# Fitting a minibinder to a helical surface of RsmG

How does a small helical protein cover a long, greasy surface without stranding the polar groups set into it? That is the problem at this site on RsmG, the 16S rRNA G527 N7-methylase from Oxalobacteraceae. Its helices present leucines, valines and aromatic rings, interrupted by histidine and lysine and joined by a glycine-containing loop.

Target sequence: MSEGKAMPEHEAAMLGILEMLLADDQDITARAVARLHPTIKAASSITRNESRSALLADYQGRQHEYRAWRGRVGKQSAVEAAAALAKKERRIVELEASVQTLTAAHVALLRAVGAMGGFSKWAQFFEGHQEVLRALTDLGAIPDNVTNIQEELATKHLSHKAKRK

Starting binder: SKRRQYYNIFNLMRSHLRQMRAALDKLPDSPEVRAIKARIARARAAVDRVERRLDAIPPSEEPGDDIFDAVKEILGDLQEILVAVIRAL

Predicted starting complex, target first:
Amino acid sequence: MSEGKAMPEHEAAMLGILEMLLADDQDITARAVARLHPTIKAASSITRNESRSALLADYQGRQHEYRAWRGRVGKQSAVEAAAALAKKERRIVELEASVQTLTAAHVALLRAVGAMGGFSKWAQFFEGHQEVLRALTDLGAIPDNVTNIQEELATKHLSHKAKRK
Amino acid sequence: SKRRQYYNIFNLMRSHLRQMRAALDKLPDSPEVRAIKARIARARAAVDRVERRLDAIPPSEEPGDDIFDAVKEILGDLQEILVAVIRAL
């Protein structure tokens, strides 16, 4: 500040504005500086002045280099994120295929067992396994004819309770 | 025939258990995964035991309700194992 007579007050203010615009990543233009400057209110007073136009161009160059660097870093991060996403999507497809294979095998097994004894003989079995049966039904692992028996058992159970009372 | 239907069911049970084990083999080893694999091995052994009980019944005799009850017990185990496998995936 002391040998500050080496830098006029209007130049110090312009530097402060340019530093602020750079720090906040706002477009550095003669118009923006004039809008913010206490005494230099015309963009032409900056662009027609050799010292002021050179200072403006210096900060515009710094801003361009910063934005270029930021773009390179952001592009690399986006590439890494895209690769991670593609990997997760492939894993999801593999898991969905595994679940479909297992549920189809379970449906086939239930149909084969049901064909032997008729699902009506299973009332007590389903009653004892309702939580598991519900979980498998939500996954699509239970044939529709078994689901219908489950609904009939639920209705019958409620009816029997009402009769007792 | 009932006898043929039972052998088909045992084959489906073993195939289902193999597929469940194959799905677990793709997961990192862990105490949970090892516990489910042990349940699969026990269920497979139960299928083989019930099949031997069926084999011991003369071909001229119909399998009793005890064989079907054993099949239902194994089916209950398979359902619990399947839920555990899917949740581990």

Every structure and every verdict on binding here is computed, and none is measured.

The binder engages through helices 1 and 3. Helix 1 follows the target from Leu102 to Met116, while helix 3 shares much of that surface and also reaches target residues from Trp122 to Leu139. The starting design is the current lead as we begin.

## 1. G76N/Q79V

G76N/Q79V is predicted to bind worse than the starting design. In binder helix 3, Asn76 meets target Phe125, which glycine only grazed. Val79 keeps the glutamine's contact with target His106 but trades Leu136 for Phe125 and Val132. Placing an amide against a hydrophobic ring could be costly, as could removing a polar neighbor from the histidine, but the two effects cannot be separated.

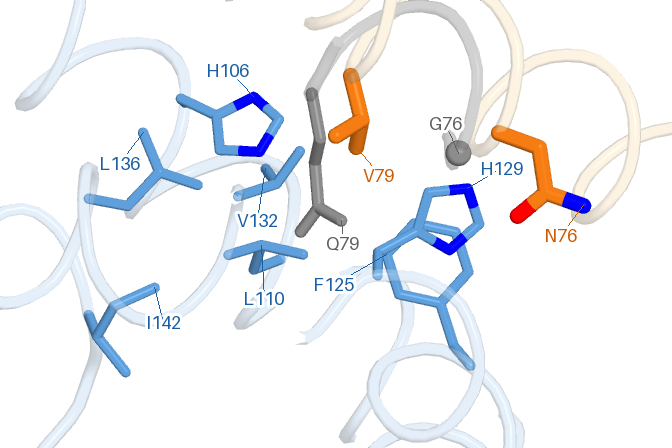
Q79V and G76N are shown near target His106, Phe125, Val132 and Leu136, with old side chains gray, new ones orange and target residues blue. The close-ups each come from a single predicted structure, whose polar contacts are dashed; the description keeps to bonds found in a majority of the models.

## 2. Q5I/I9T

With Q5I/I9T, the modelled interaction gets weaker. On binder helix 1, position 5 rests against target Met116 with either side chain. Ile9 spans target Ala112, Val113 and Met116, whereas the smaller, more polar threonine reaches only Met116. Reduced coverage of this nonpolar patch is a plausible cause, although Q5I may contribute.

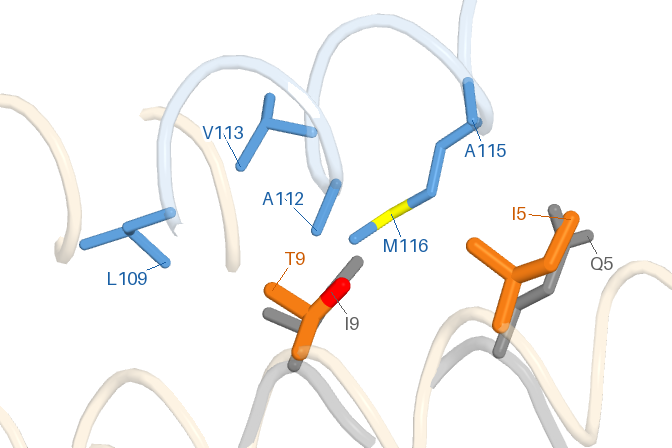
I9T and Q5I appear beside target Ala112, Val113 and Met116.

## 3. K2N/I86A

K2N/I86A is predicted to be neutral, and the lead stays. Binder Asn2 lies against target Met116 as lysine did, and Ala86 preserves the isoleucine's contact with target Leu139. Elsewhere, binder Lys26 gains a hydrogen bond to target Ser98. These outlying positions seem to tolerate shorter side chains, at least together.

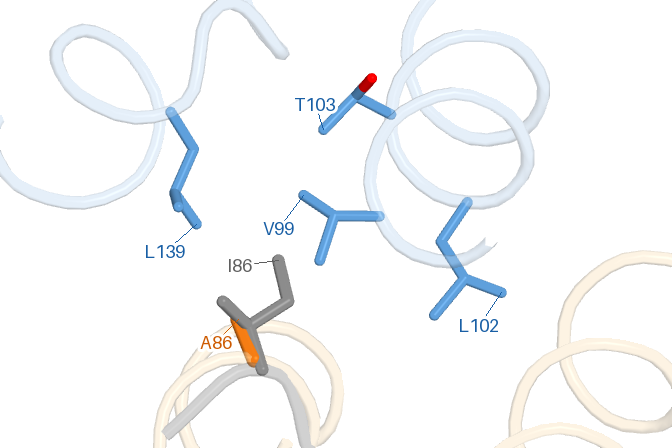
I86A is drawn with target Val99, Leu102, Thr103 and Leu139.

## 4. L75I/Q79S

The calculation favors L75I/Q79S, which becomes the current lead. In the middle of binder helix 3, Ile75 occupies the leucine's place among target Leu109, Val113, Trp122 and Phe125, though it misses Leu110 in this model. Binder Gln79 simply lay against target His106 and Leu136, but Ser79 forms a hydrogen bond with His106.

A short hydroxyl side chain may be well placed to satisfy a histidine in otherwise oily surroundings. Still, the changed branching at position 75 could share the credit.

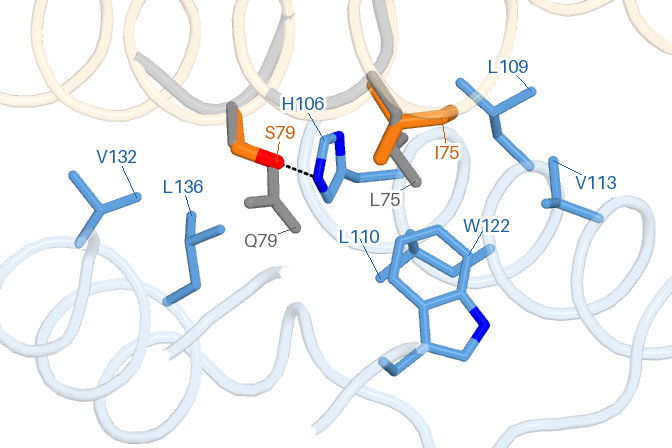
L75I and Q79S are shown among target His106, Leu109, Val113, Trp122 and Leu136.

## 5. Q19K/F68K

Adding Q19K/F68K leaves predicted binding about the same, so neither mutation is kept. Binder position 19 only skims the target before and after. At position 68, phenylalanine contacts target Val113, Gly117 and Lys121, while lysine turns to Gly118 and Phe119 and hydrogen-bonds to the Gly118 backbone. One set of contacts around this loop may be compensating for the other.

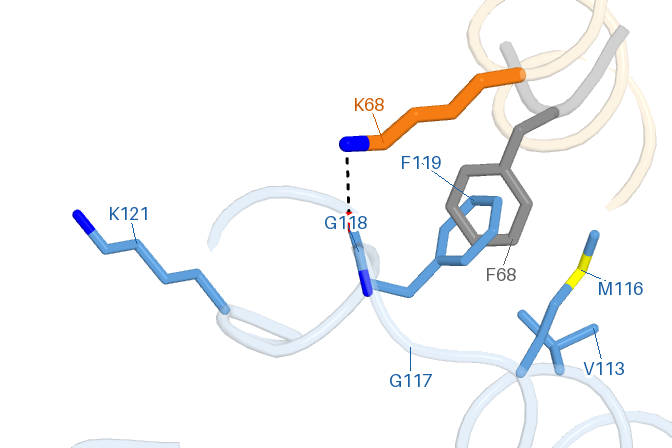
F68K appears with target Val113, Gly117, Gly118, Phe119 and Lys121.

## 6. F68P/K72Y

F68P/K72Y is predicted to bind far better, and both mutations join L75I/Q79S in the current lead. Binder Lys72 hardly engaged the target. Tyr72 nestles among target Val113, Lys121, Trp122 and Phe125, with hydrogen bonds to Trp122 and the backbone of Gly117. Binder Pro68 retains only the contact with target Lys121, which now also forms a salt bridge with binder Asp69.

The likeliest reading is that the ring fills an underused hydrophobic recess. Proline, generally tolerated near the start of a helix, may make room for it or help position Asp69.

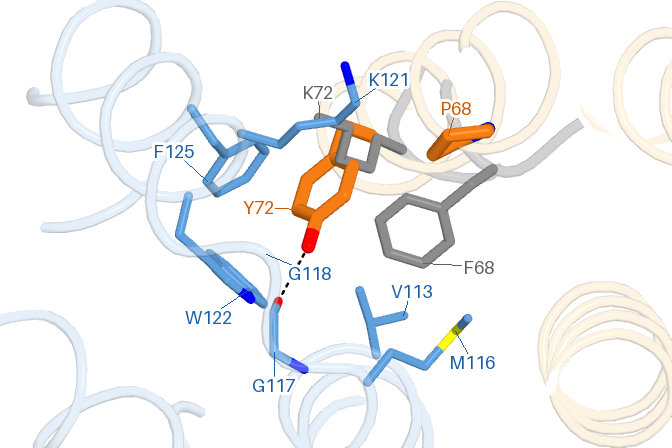
K72Y and F68P are drawn against target Val113, Gly117, Lys121, Trp122 and Phe125.

## 7. Y72F/E80A

The calculation is essentially indifferent to Y72F/E80A, and the lead is unchanged. Binder Phe72 keeps all the tyrosine's packing partners while giving up its hydrogen bonds. Ala80 largely withdraws from target Val132, which glutamate contacted. This suggests that the ring matters more than the hydroxyl at position 72, perhaps because those hydrogen bonds only repay the cost of leaving water.

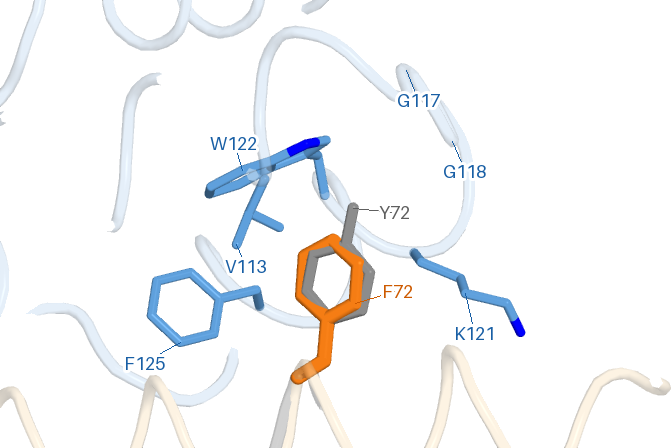
Y72F is shown with target Val113, Gly117, Lys121, Trp122 and Phe125.

## 8. K2W/I9M

K2W/I9M is computed to be unfavorable. Binder Lys2 leaned on target Met116, but tryptophan finds no stable partner there. Met9 holds target Val113 and Met116 while losing Ala112. Extra hydrophobic surface offers little unless it is buried, and flexible methionine may fit this patch less snugly than isoleucine.

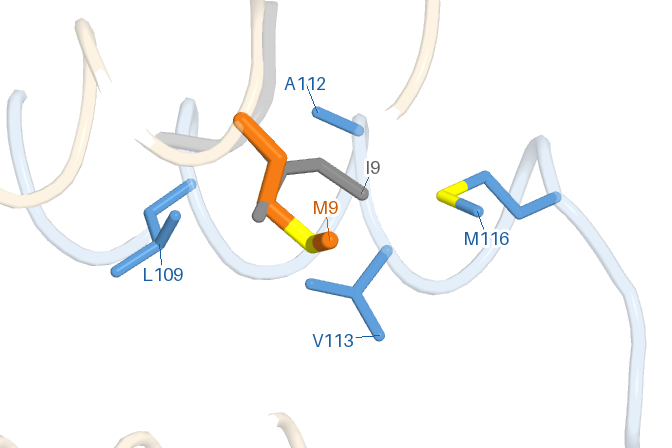
I9M appears opposite target Leu109, Ala112, Val113 and Met116.

## 9. I9F/L82V

The modelled interaction gets much weaker with I9F/L82V. Binder Phe9 adds target Leu109 to the isoleucine's contacts, but binder Met13 loses that same residue, and Lys2 and Pro68 lose their partners too. On helix 3, shortening Leu82 to valine keeps target His106 and gives up Leu102. The bulky ring may disturb the seating of the binder while valine leaves a gap, and either could dominate.

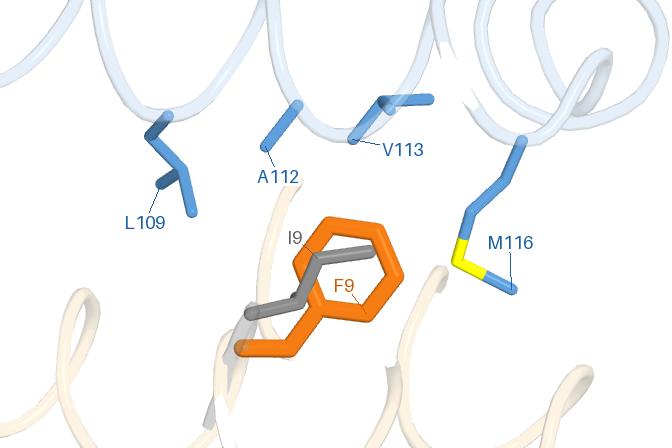
I9F is drawn beside target Leu109, Ala112, Val113 and Met116.

## 10. H16Q/L27Q

H16Q/L27Q is predicted to be deleterious. Binder Gln16 preserves the histidine's hydrogen bond to target His106 and its contact with Ala105, but no longer covers Leu102. Position 27, in a binder loop, remains at the fringe near target Arg91. The flat ring of His16 may supply packing that an amide cannot, though an effect of L27Q on the binder itself is also possible.

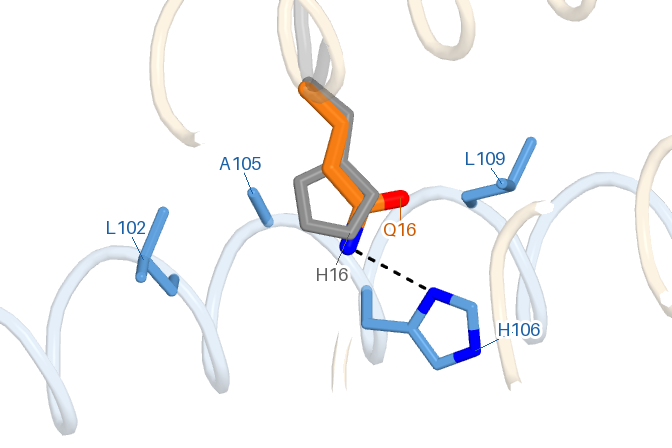
H16Q is shown with target Leu102, Ala105, His106 and Leu109.

## 11. Y72D/L82A

Y72D/L82A is strongly disfavored by the calculation. Binder Asp72 loses the tyrosine's packing and hydrogen bonds, merely brushing target Val113 and Lys121. Ala82 loses target Leu102 and scarcely reaches His106. Helix 3 thus gives up hydrophobic contact in two places and brings a charge toward an aromatic recess, which together probably explain the size of the loss.

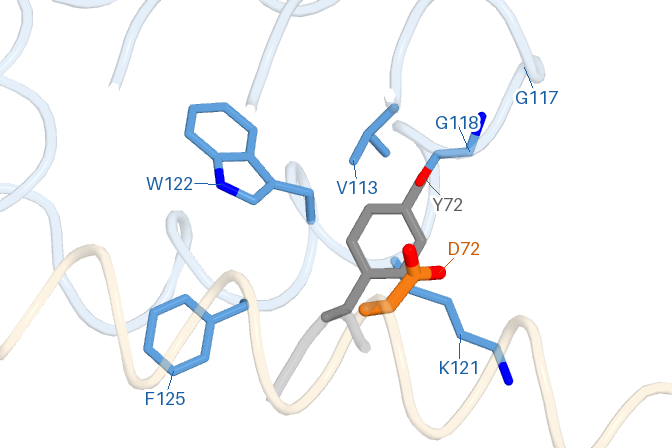
Y72D appears among target Val113, Gly117, Lys121, Trp122 and Phe125.

## 12. D69N/V83F

The D69N/V83F candidate is predicted to bind far worse. Neutral Asn69 cannot maintain the salt bridge to target Lys121. Nearby, binder Pro68 loses that lysine and Tyr72 loses its hydrogen bond to target Trp122. Binder Phe83 contacts target Ala135 just as valine did, with no new partner for its bulk. The charge pair may organize the loop end of the interface, but crowding at position 83 could also be responsible.

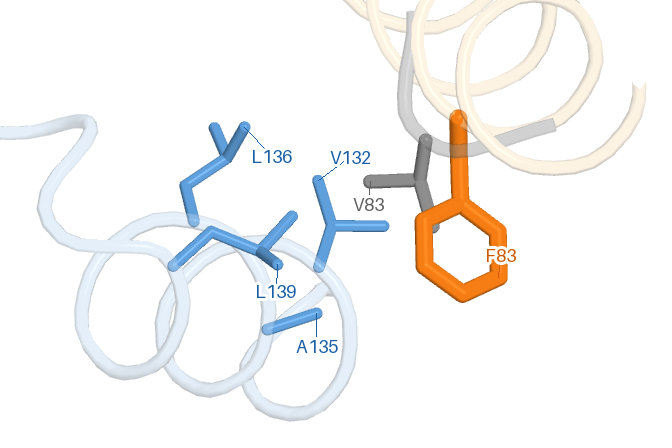
V83F is drawn with target Val132, Ala135, Leu136 and Leu139.

## 13. S79A/I86L

S79A/I86L is computed to be highly unfavorable. Binder Ala79 keeps target Val132 but loses Leu136 and the hydrogen bond to His106. Leu86 retains target Val99 and lets go of Leu139. Since alanine was tolerated at position 86 in candidate 3, suspicion falls on the missing serine hydroxyl. That alanine still reached Leu139, however, so leucine may carry its own penalty.

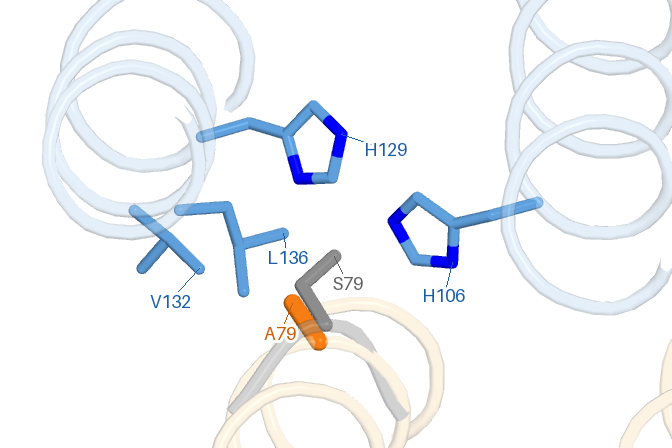
S79A is shown near target His106, His129, Val132 and Leu136.

## 14. Y6Q/L89V

Y6Q/L89V weakens the modelled interaction. Binder Tyr6 lies against target Met116, which glutamine only grazes, while the terminal residue 89 contacts target Leu95 as either leucine or valine. Aromatic rings pair well with methionine, so losing that pairing is a reasonable explanation. Binder Lys2, Pro68 and Val71 also lose contacts at that end of the site.

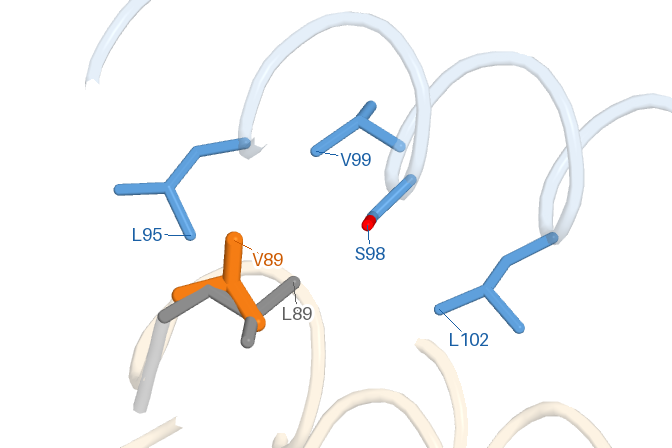
L89V appears beside target Leu95, Ser98, Val99 and Leu102.

## 15. M20R/I75Y

For M20R/I75Y, the prediction is much worse binding. Binder Arg20 abandons the methionine's contact with target Leu102, and Tyr75 loses the isoleucine's contact with target Val113. Both new residues hydrogen-bond to target His106, while binder His16 loses its own bond to that histidine along with its hold on Leu102. The new bonds seem to displace a better-fitting arrangement, at the added price of large polar groups in a hydrophobic seam.

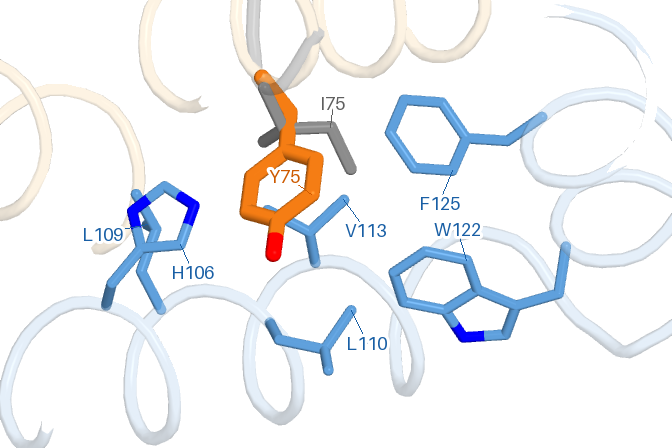
I75Y is drawn among target His106, Leu109, Leu110, Val113, Trp122 and Phe125.

## The final design and what the target asks for

The best design is candidate 6, carrying F68P/K72Y/L75I/Q79S. It is predicted to bind far better than the start, and its interface is modelled with confidence.

Final sequence: SKRRQYYNIFNLMRSHLRQMRAALDKLPDSPEVRAIKARIARARAAVDRVERRLDAIPPSEEPGDDIPDAVYEIIGDLSEILVAVIRAL

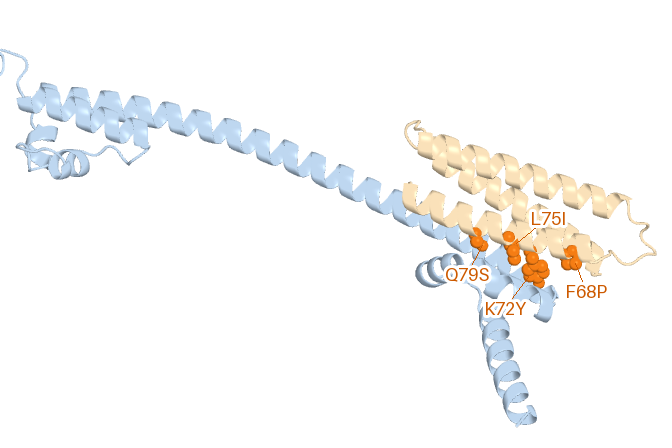
The whole final complex is shown with the target pale blue, the binder pale orange and the side chains that differ from the start as orange spheres.

Because mutations came in pairs, preferences at single positions remain inferences. On binder helix 3, the predictions favor tyrosine or phenylalanine at 72 against target Trp122 and Phe125, a branched aliphatic residue at 75, and aspartate at 69, next to Pro68, to pair with target Lys121. Target His106 appears best served by hydrogen bonds from binder Ser79 and His16.

Around these, the predictions favor closely sized hydrophobic cover: binder Tyr6 and Ile9 at target Met116, and binder Met20 and Leu82 at target Leu102. Binder positions 19 and 80 look more permissive. The changes to avoid are extra bulk at 9, 75 or 83, shorter side chains at 9 or 82, and a charge at 20 or 72.